# Nanobody contacts with the helices and loops of a Rieske protein

A leucine on one of the target's helices sat at the centre of the site, where the starting nanobody's complementarity-determining regions (CDRs) converged. The target was a Rieske (2Fe-2S) protein from Rhodobacterales.

Target sequence: MTPCPVALSRDLPPGGVKRVFARGRELALWRGASGQVAAWDNRCPHRGMRLSHGFVRGDRLACLYHGWQYGTDGTCAHIPAHPELCPPATIRATGCDAAEAGGVIWVAPEGYAAPPELPRGLVALRSLTFRCDAARLARICGLEAAPVLYLPDHPSLVILPNPLPGGQVEAHVLTAPLPAADRVAAVHLTEALRRAAEAEETA

Starting nanobody: DVQLVESGGGLVQPGGSLRLSCAASESIDDLLFMAWYRQGPGEQRELVAVIIKDKFKYYADSVKGRFTISRDNAKNMVYLLMSNLRPEDTAVYYCNRHLVGPWGQGTQVTVSS

A model of the two together, with the target as the first chain:
Amino acid sequence: MTPCPVALSRDLPPGGVKRVFARGRELALWRGASGQVAAWDNRCPHRGMRLSHGFVRGDRLACLYHGWQYGTDGTCAHIPAHPELCPPATIRATGCDAAEAGGVIWVAPEGYAAPPELPRGLVALRSLTFRCDAARLARICGLEAAPVLYLPDHPSLVILPNPLPGGQVEAHVLTAPLPAADRVAAVHLTEALRRAAEAEETA
Amino acid sequence: DVQLVESGGGLVQPGGSLRLSCAASESIDDLLFMAWYRQGPGEQRELVAVIIKDKFKYYADSVKGRFTISRDNAKNMVYLLMSNLRPEDTAVYYCNRHLVGPWGQGTQVTVSS
């Protein structure tokens, strides 16, 4: 099973945390100060608060509500109300394997899977959300649905779709390196694709 | 590979109209995008309009409501109908199917009173 592209690497700096989805599974995606990435079920083991609302402290994610801190391996490392306590190993955040490749963060919700190989030298352009499903996004591009969409007449554009709840799809777009004006044009082209996909029903 | 030749530019007064043409040397039936770009004096090239297949049209905010893109696949032509032209529309206009070059010669549009 191909892993899900859940974010562009540049959009999750050290200390960043964000909510993402991988095949319907809601995850807290975060990066520690060391640069390690973790993708956890978006519920604190303590009281189920969304971990994506928390804060990164070094290489730990602190839950917003009671400040419980979890290391990148998921183990609870600190309980502020009981700072002398060594938390039991059974208190842990759980999640999915995450990997970085090609400037993209990939998550494998059904067990390890290698990210697809992408052409060398691609750089991040942007991410955007379409109010349509992944199949419709592919059709607007003149393609069959696939984990990686290579636009037929734009060999420098690669689209990585990630289905979201509610019949939407998030697209992470990569390009070959482009001069600044051409990058702006590429952004506008991706906006044109979104408007086409959202405005036109499949015939 | 595909040669694109722009034409139809000229000198026009503000409020006037022009129709730009883009003639392709080969079939454009299978091309996903056809687009018009422009580059004003001392400015960077910007996307003006794009047509996706023969149905969806997208316009930069600066020209929305005044410009219309269309394509005629049988004639291998793409058009840009420009109306209510303003001095800030003065630019060399380029037709292209790619995000980057090669670019054609373009066609000069000058809007001056």

All structures, and all judgements of whether binding rose, fell or held, were computed rather than measured. Residues are numbered sequentially along each chain, not by an antibody scheme. Each mutant carried edits to the best nanobody so far, called the incumbent.

## CDR1 and CDR2 against the target

The first mutant combined Asp30Asn, Phe33Met and Phe56Val. Asp30 had grazed target Asp153, Phe33 had lain against Leu151, Leu189 and Leu193, and Phe56 against Arg195, Ala196 and Ala199. With these edits in place, the target was predicted to be engaged far worse than by the incumbent. No reliable binding mode emerged, so the loss could not be traced to a contact.

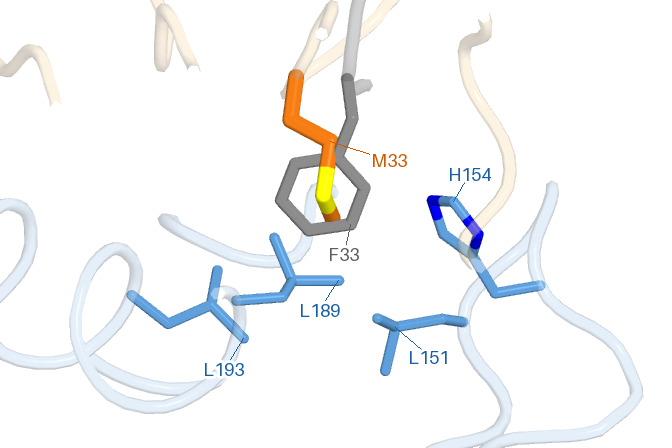
Phe33Met near target Leu151, Leu189 and Leu193, with the old side chain gray, the new one orange and target residues blue. Throughout, dashed lines are the polar contacts of just the one model drawn; only those that persist from model to model count as bonds in the text.

Leu32Glu came with Tyr58His. Leu32 had touched target Cys141 and Leu151, its backbone hydrogen-bonded to Asp153, while Tyr58 had covered Glu191, Ala192 and Arg195. In the model, this mutant seemed to bind far less strongly than the incumbent. Its placement was uncertain, although a carboxylate would plausibly be unwelcome between nonpolar residues and an aspartate.

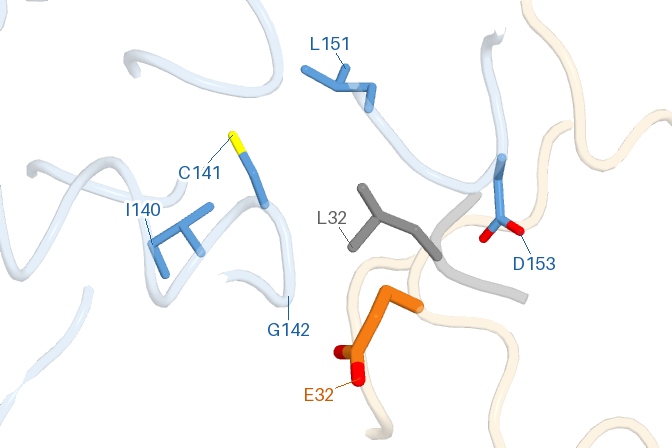
Leu32Glu beside target Cys141, Leu151 and Asp153.

Ile52Leu and Tyr58Ile altered the same tyrosine and an isoleucine resting on target Ala192 and Leu193. Introducing them greatly decreased predicted affinity. The new contacts were unresolved; shifting the side-chain branch at position 52 may have spoiled a close fit.

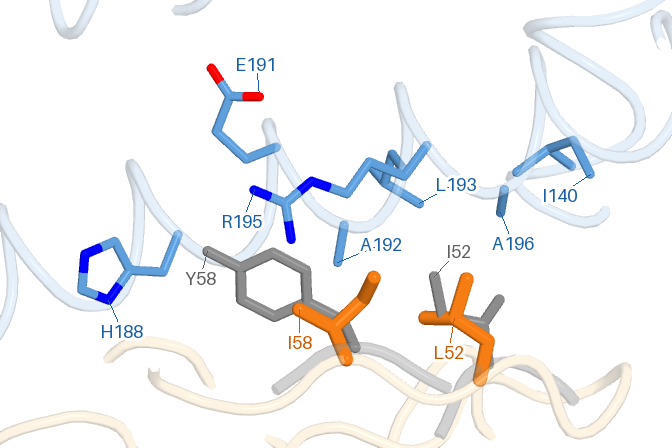
Ile52Leu and Tyr58Ile with target Glu191, Ala192, Leu193 and Arg195.

Ile52Gln and Phe56Tyr added polar groups to side chains that had lain along the target between Ala192 and Ala199. With both in place, modelled engagement was far poorer than the incumbent's. No dependable complex was found, and burying an amide against a nonpolar helix face was one possible cost.

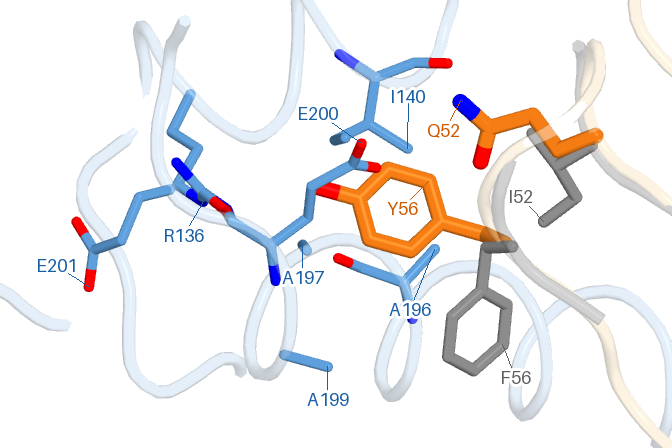
Ile52Gln and Phe56Tyr, laid onto the incumbent's pose, near target Ile140, Ala196 and Ala199.

## CDR3 and its neighbours

Val50Gly removed a side chain touching target Leu189, and Arg97Lys changed one that only brushed Asp153 and His154. This mutant appeared, by computation, to bind far more weakly than the incumbent. It could not be positioned with confidence; glycine may have left a cavity or loosened its strand.

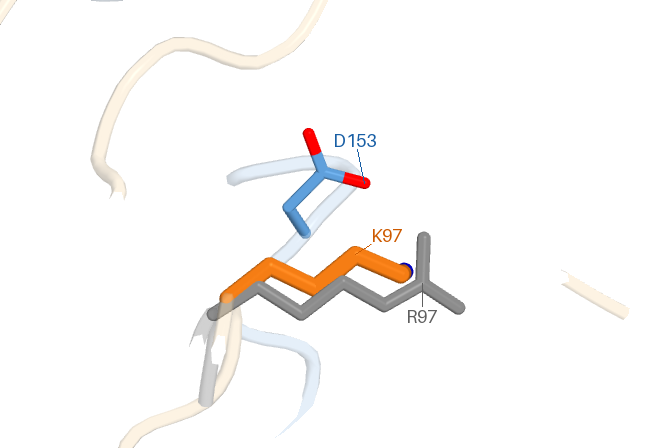
Arg97Lys near target Asp153.

Tyr58Leu replaced the ring over target Glu191, Ala192 and Arg195, while Val100Phe enlarged a residue adjoining Leu178 and Asp182. Introducing the pair decreased predicted affinity. Without a trustworthy structure, lost contact at one position could not be distinguished from crowding at the other.

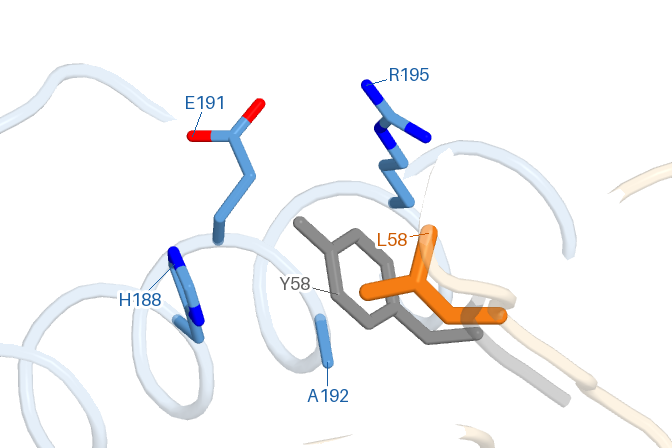
Tyr58Leu with target His188, Glu191, Ala192 and Arg195.

Leu32Arg put a charge where leucine had met target Cys141 and Leu151, and Tyr58Phe removed the hydroxyl from the ring beside Arg195. With these edits, the target was expected to be engaged worse than by the incumbent. The geometry remained uncertain. Both charges at position 32 had now accompanied losses, suggesting a nonpolar preference, though position 58 had changed each time.

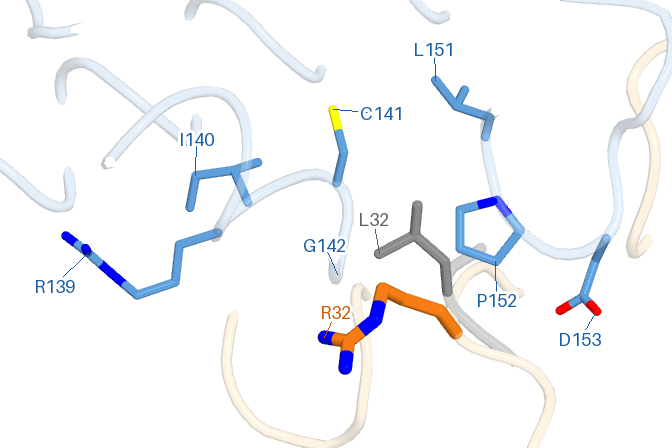
Leu32Arg near target Arg139, Cys141, Leu151 and Asp153.

Phe33His and His98Tyr changed the ring among the target's leucines and a histidine hydrogen-bonded to the backbone of target Asp153. Predicted binding seemed far weaker than the incumbent's. No credible arrangement was obtained, but a polar ring might have been costly to bury among leucines.

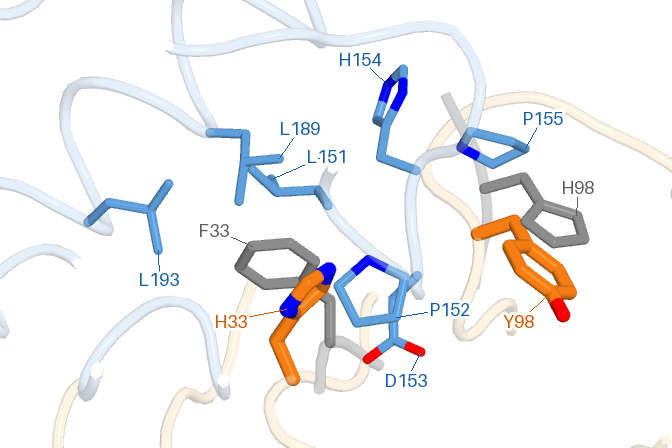
Phe33His and His98Tyr with target Leu151, Asp153, His154 and Leu189.

## The CDR2 edge

Phe56Thr and Tyr58Asp replaced the aromatics lying along the target from Glu191 to Ala199. Introducing them left predicted affinity about unchanged, and the incumbent stayed. Thr56 still touched target Arg195 and Ala196, while Asp58 met Ala192 and hydrogen-bonded to His188. Binder Leu32 also reached Leu193, and the backbone of binder Lys57 bonded to Arg195. Polar contacts may have offset the lost aromatic surface.

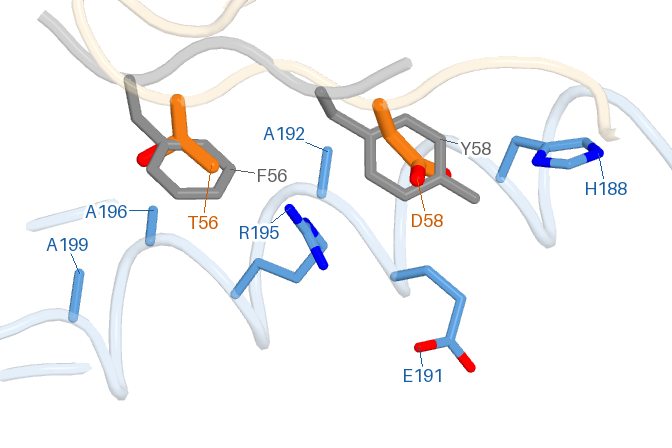
Phe56Thr and Tyr58Asp along target His188, Ala192, Arg195 and Ala196.

Lys53Arg and Lys57Ala changed lysines that had no persistent contact with the target. With them in place, predicted engagement was better, and this mutant became the incumbent. Arg53 merely skimmed target Arg139 through Gly142, and Ala57 made no lasting contact. Binder Tyr58 gained His188, whereas binder Leu32, Leu99 and Val100 lost Leu151, Leu157 and Leu178, respectively. These contacts did not readily explain the gain.

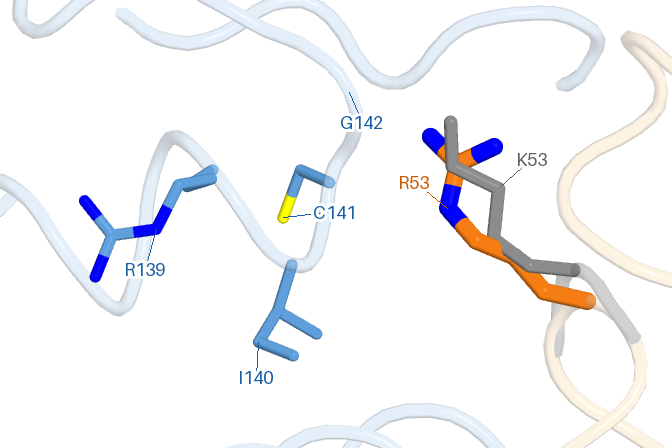
Lys53Arg beside target Arg139, Ile140, Cys141 and Gly142.

## The helix face from Asp182 to Arg195

Phe33Ala, Phe56Val and His98Ile came together. Phe33 had occupied the target's leucine patch and Phe56 had lain over Arg195, Ala196 and Ala199. In this incumbent, His98 touched target Ala185 and Leu189 and hydrogen-bonded to the Ala185 backbone. The mutant seemed in the model to bind far more strongly, and all three edits were kept.

Ala33 lightly touched target Asp153, His154 and Leu189, and Val56 had no stable partner. Ile98 retained the packing on Ala185 and Leu189, and its backbone bonded to His154. Binder Leu32 gained Asp153, His154 and Leu193, while binder Gln44 left Ala181 and Tyr58 left His188 and Glu191. A small residue at 33 and an aliphatic one at 98 may together have let the loops settle differently, although no edit was isolated. Phe56Val had also appeared in the first mutant, with the opposite outcome.

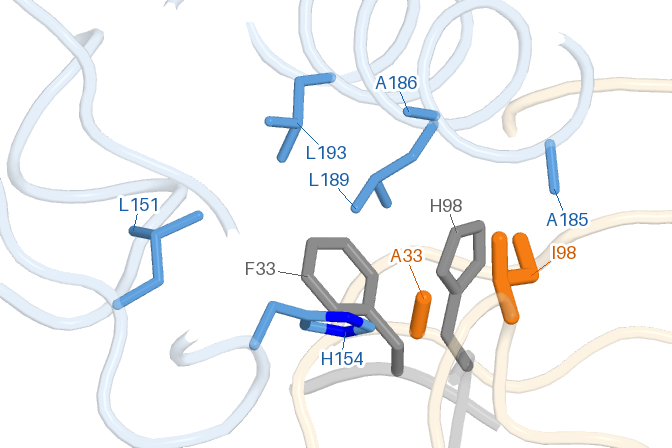
Phe33Ala and His98Ile with target His154, Ala185, Leu189 and Leu193.

Tyr58Asp was next paired with Leu99Gly. Tyr58 by now only grazed target Arg195, while Leu99 rested on Asp182, Ala185 and Ala186. Introducing these edits increased predicted affinity, and both were carried forward. Asp58 packed against and hydrogen-bonded to target His188 and formed a salt bridge with Arg195. The Gly99 backbone bonded to Asp182, and that of binder Ala33 to His154. An acid plausibly suited the histidine and arginine, and glycine may have let the main chain approach. Tyr58Asp had earlier been part of a neutral pair, so it could not be credited alone.

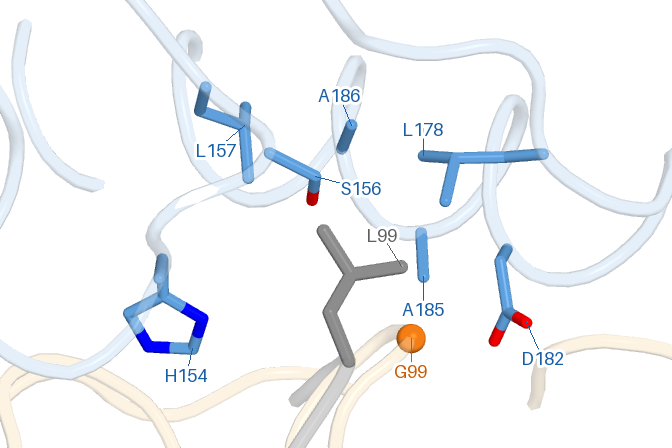
Leu99Gly near target His154, Asp182, Ala185 and Ala186.

## The rim near Asp153 and Arg195

Leu31Ile changed a residue lying against target Asp153, and Met34Leu one without sustained target contact. With both in place, the target was predicted to be engaged about as well as by the incumbent, which was retained. Ile31 kept the Asp153 contact, Leu34 stayed clear, and the backbone of binder Ile98 regained a bond to His154. Such conservative exchanges probably disturbed little.

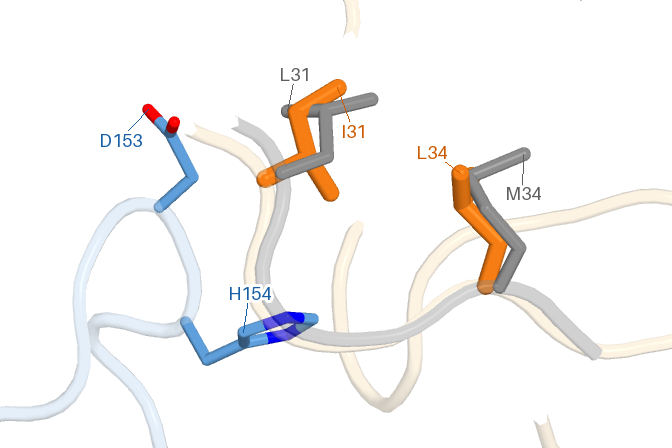
Leu31Ile and Met34Leu with target Asp153 and His154.

Asp30Gly, again with the noncontacting Met34Leu, removed a side chain that had brushed target Asp153. Computed binding seemed about as strong as the incumbent's, and neither edit was kept. Neither new residue held a target contact, though the Ile98 bond to target His154 reappeared. The aspartate apparently contributed little.

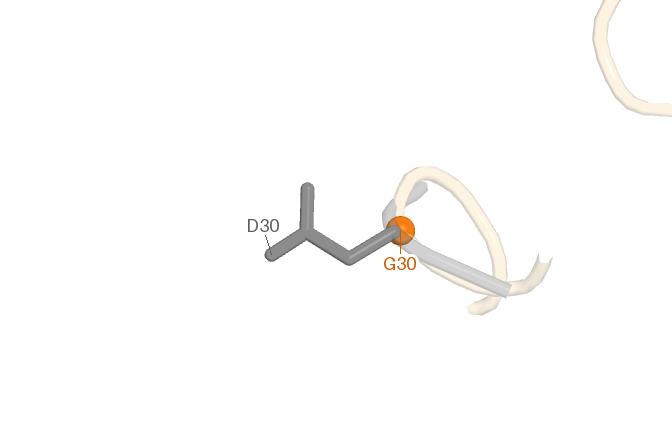
Asp30Gly, with no target residue close enough to be drawn.

Asp30Gly and Leu31Ile then changed these neighbours of target Asp153 together. Introducing them left expected affinity essentially unchanged, and the incumbent stood. Gly30 grazed Asp153 and Ile31 rested on it, while binder Arg97 lost its hydrogen bond to the Asp153 backbone, suggesting that this bond was dispensable.

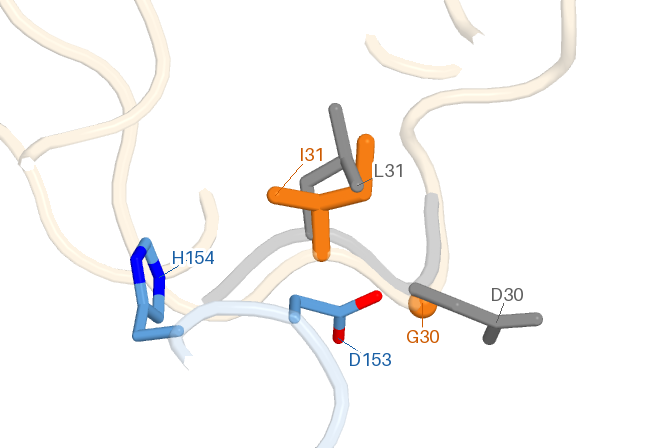
Asp30Gly and Leu31Ile near target Asp153 and His154.

Asp30Glu and Asp58Glu lengthened the acid skimming target Asp153 and the one bridging His188 and Arg195. With these edits, modelled engagement roughly matched that of the incumbent, which remained. Glu58 preserved the hydrogen bond and salt bridge and also touched Glu191 and Ala192. Glu30 stayed peripheral, and binder Arg97 again lost its bond. Either acid apparently could reach from position 58.

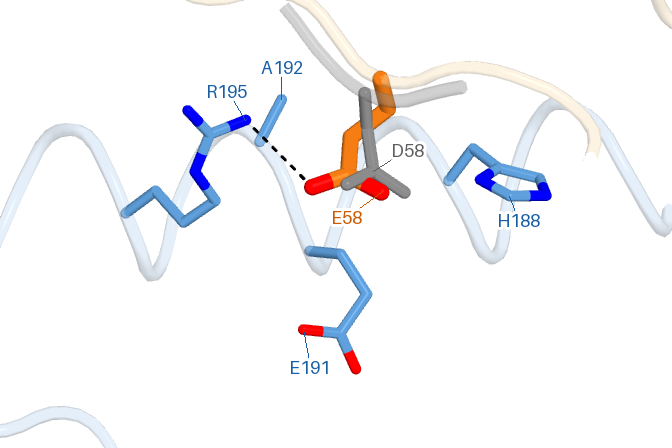
Asp58Glu with target His188, Glu191, Ala192 and Arg195.

## The interface as a whole

The best design was the twelfth mutant, carrying Phe33Ala, Lys53Arg, Phe56Val, Lys57Ala, Tyr58Asp, His98Ile and Leu99Gly. It was predicted to bind far better than the starting nanobody, through a confidently modelled interface.

Final nanobody: DVQLVESGGGLVQPGGSLRLSCAASESIDDLLAMAWYRQGPGEQRELVAVIIRDKVADYADSVKGRFTISRDNAKNMVYLLMSNLRPEDTAVYYCNRIGVGPWGQGTQVTVSS

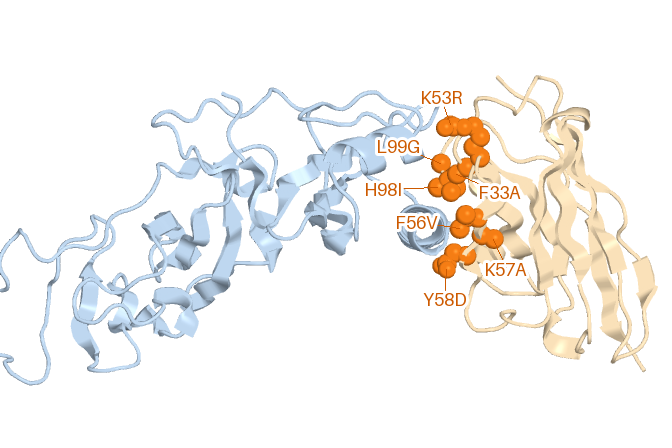
The final complex, with the target pale blue, the binder pale orange and side chains differing from the start as orange spheres.

The predictions favored aliphatic side chains at binder positions 32, 50, 52 and 98, covering target Ala185, Leu189, Ala192 and Leu193, with framework Tyr37 and Leu47 alongside. In combination, they favored small residues at 33 and 99, whose backbones bonded to target His154 and Asp182, and an acid at 58 facing His188 and Arg195. Position 56 did not need a ring, Arg53 and Ala57 helped as a pair for unclear reasons, and positions 30, 31 and 34 tolerated the edits made to the best design.

The predictions argued against charge at 32, methionine or histidine at 33, glycine at 50, leucine or glutamine at 52, and uncharged replacements for tyrosine at 58. Each was seen only alongside other edits, so these cautions remained provisional.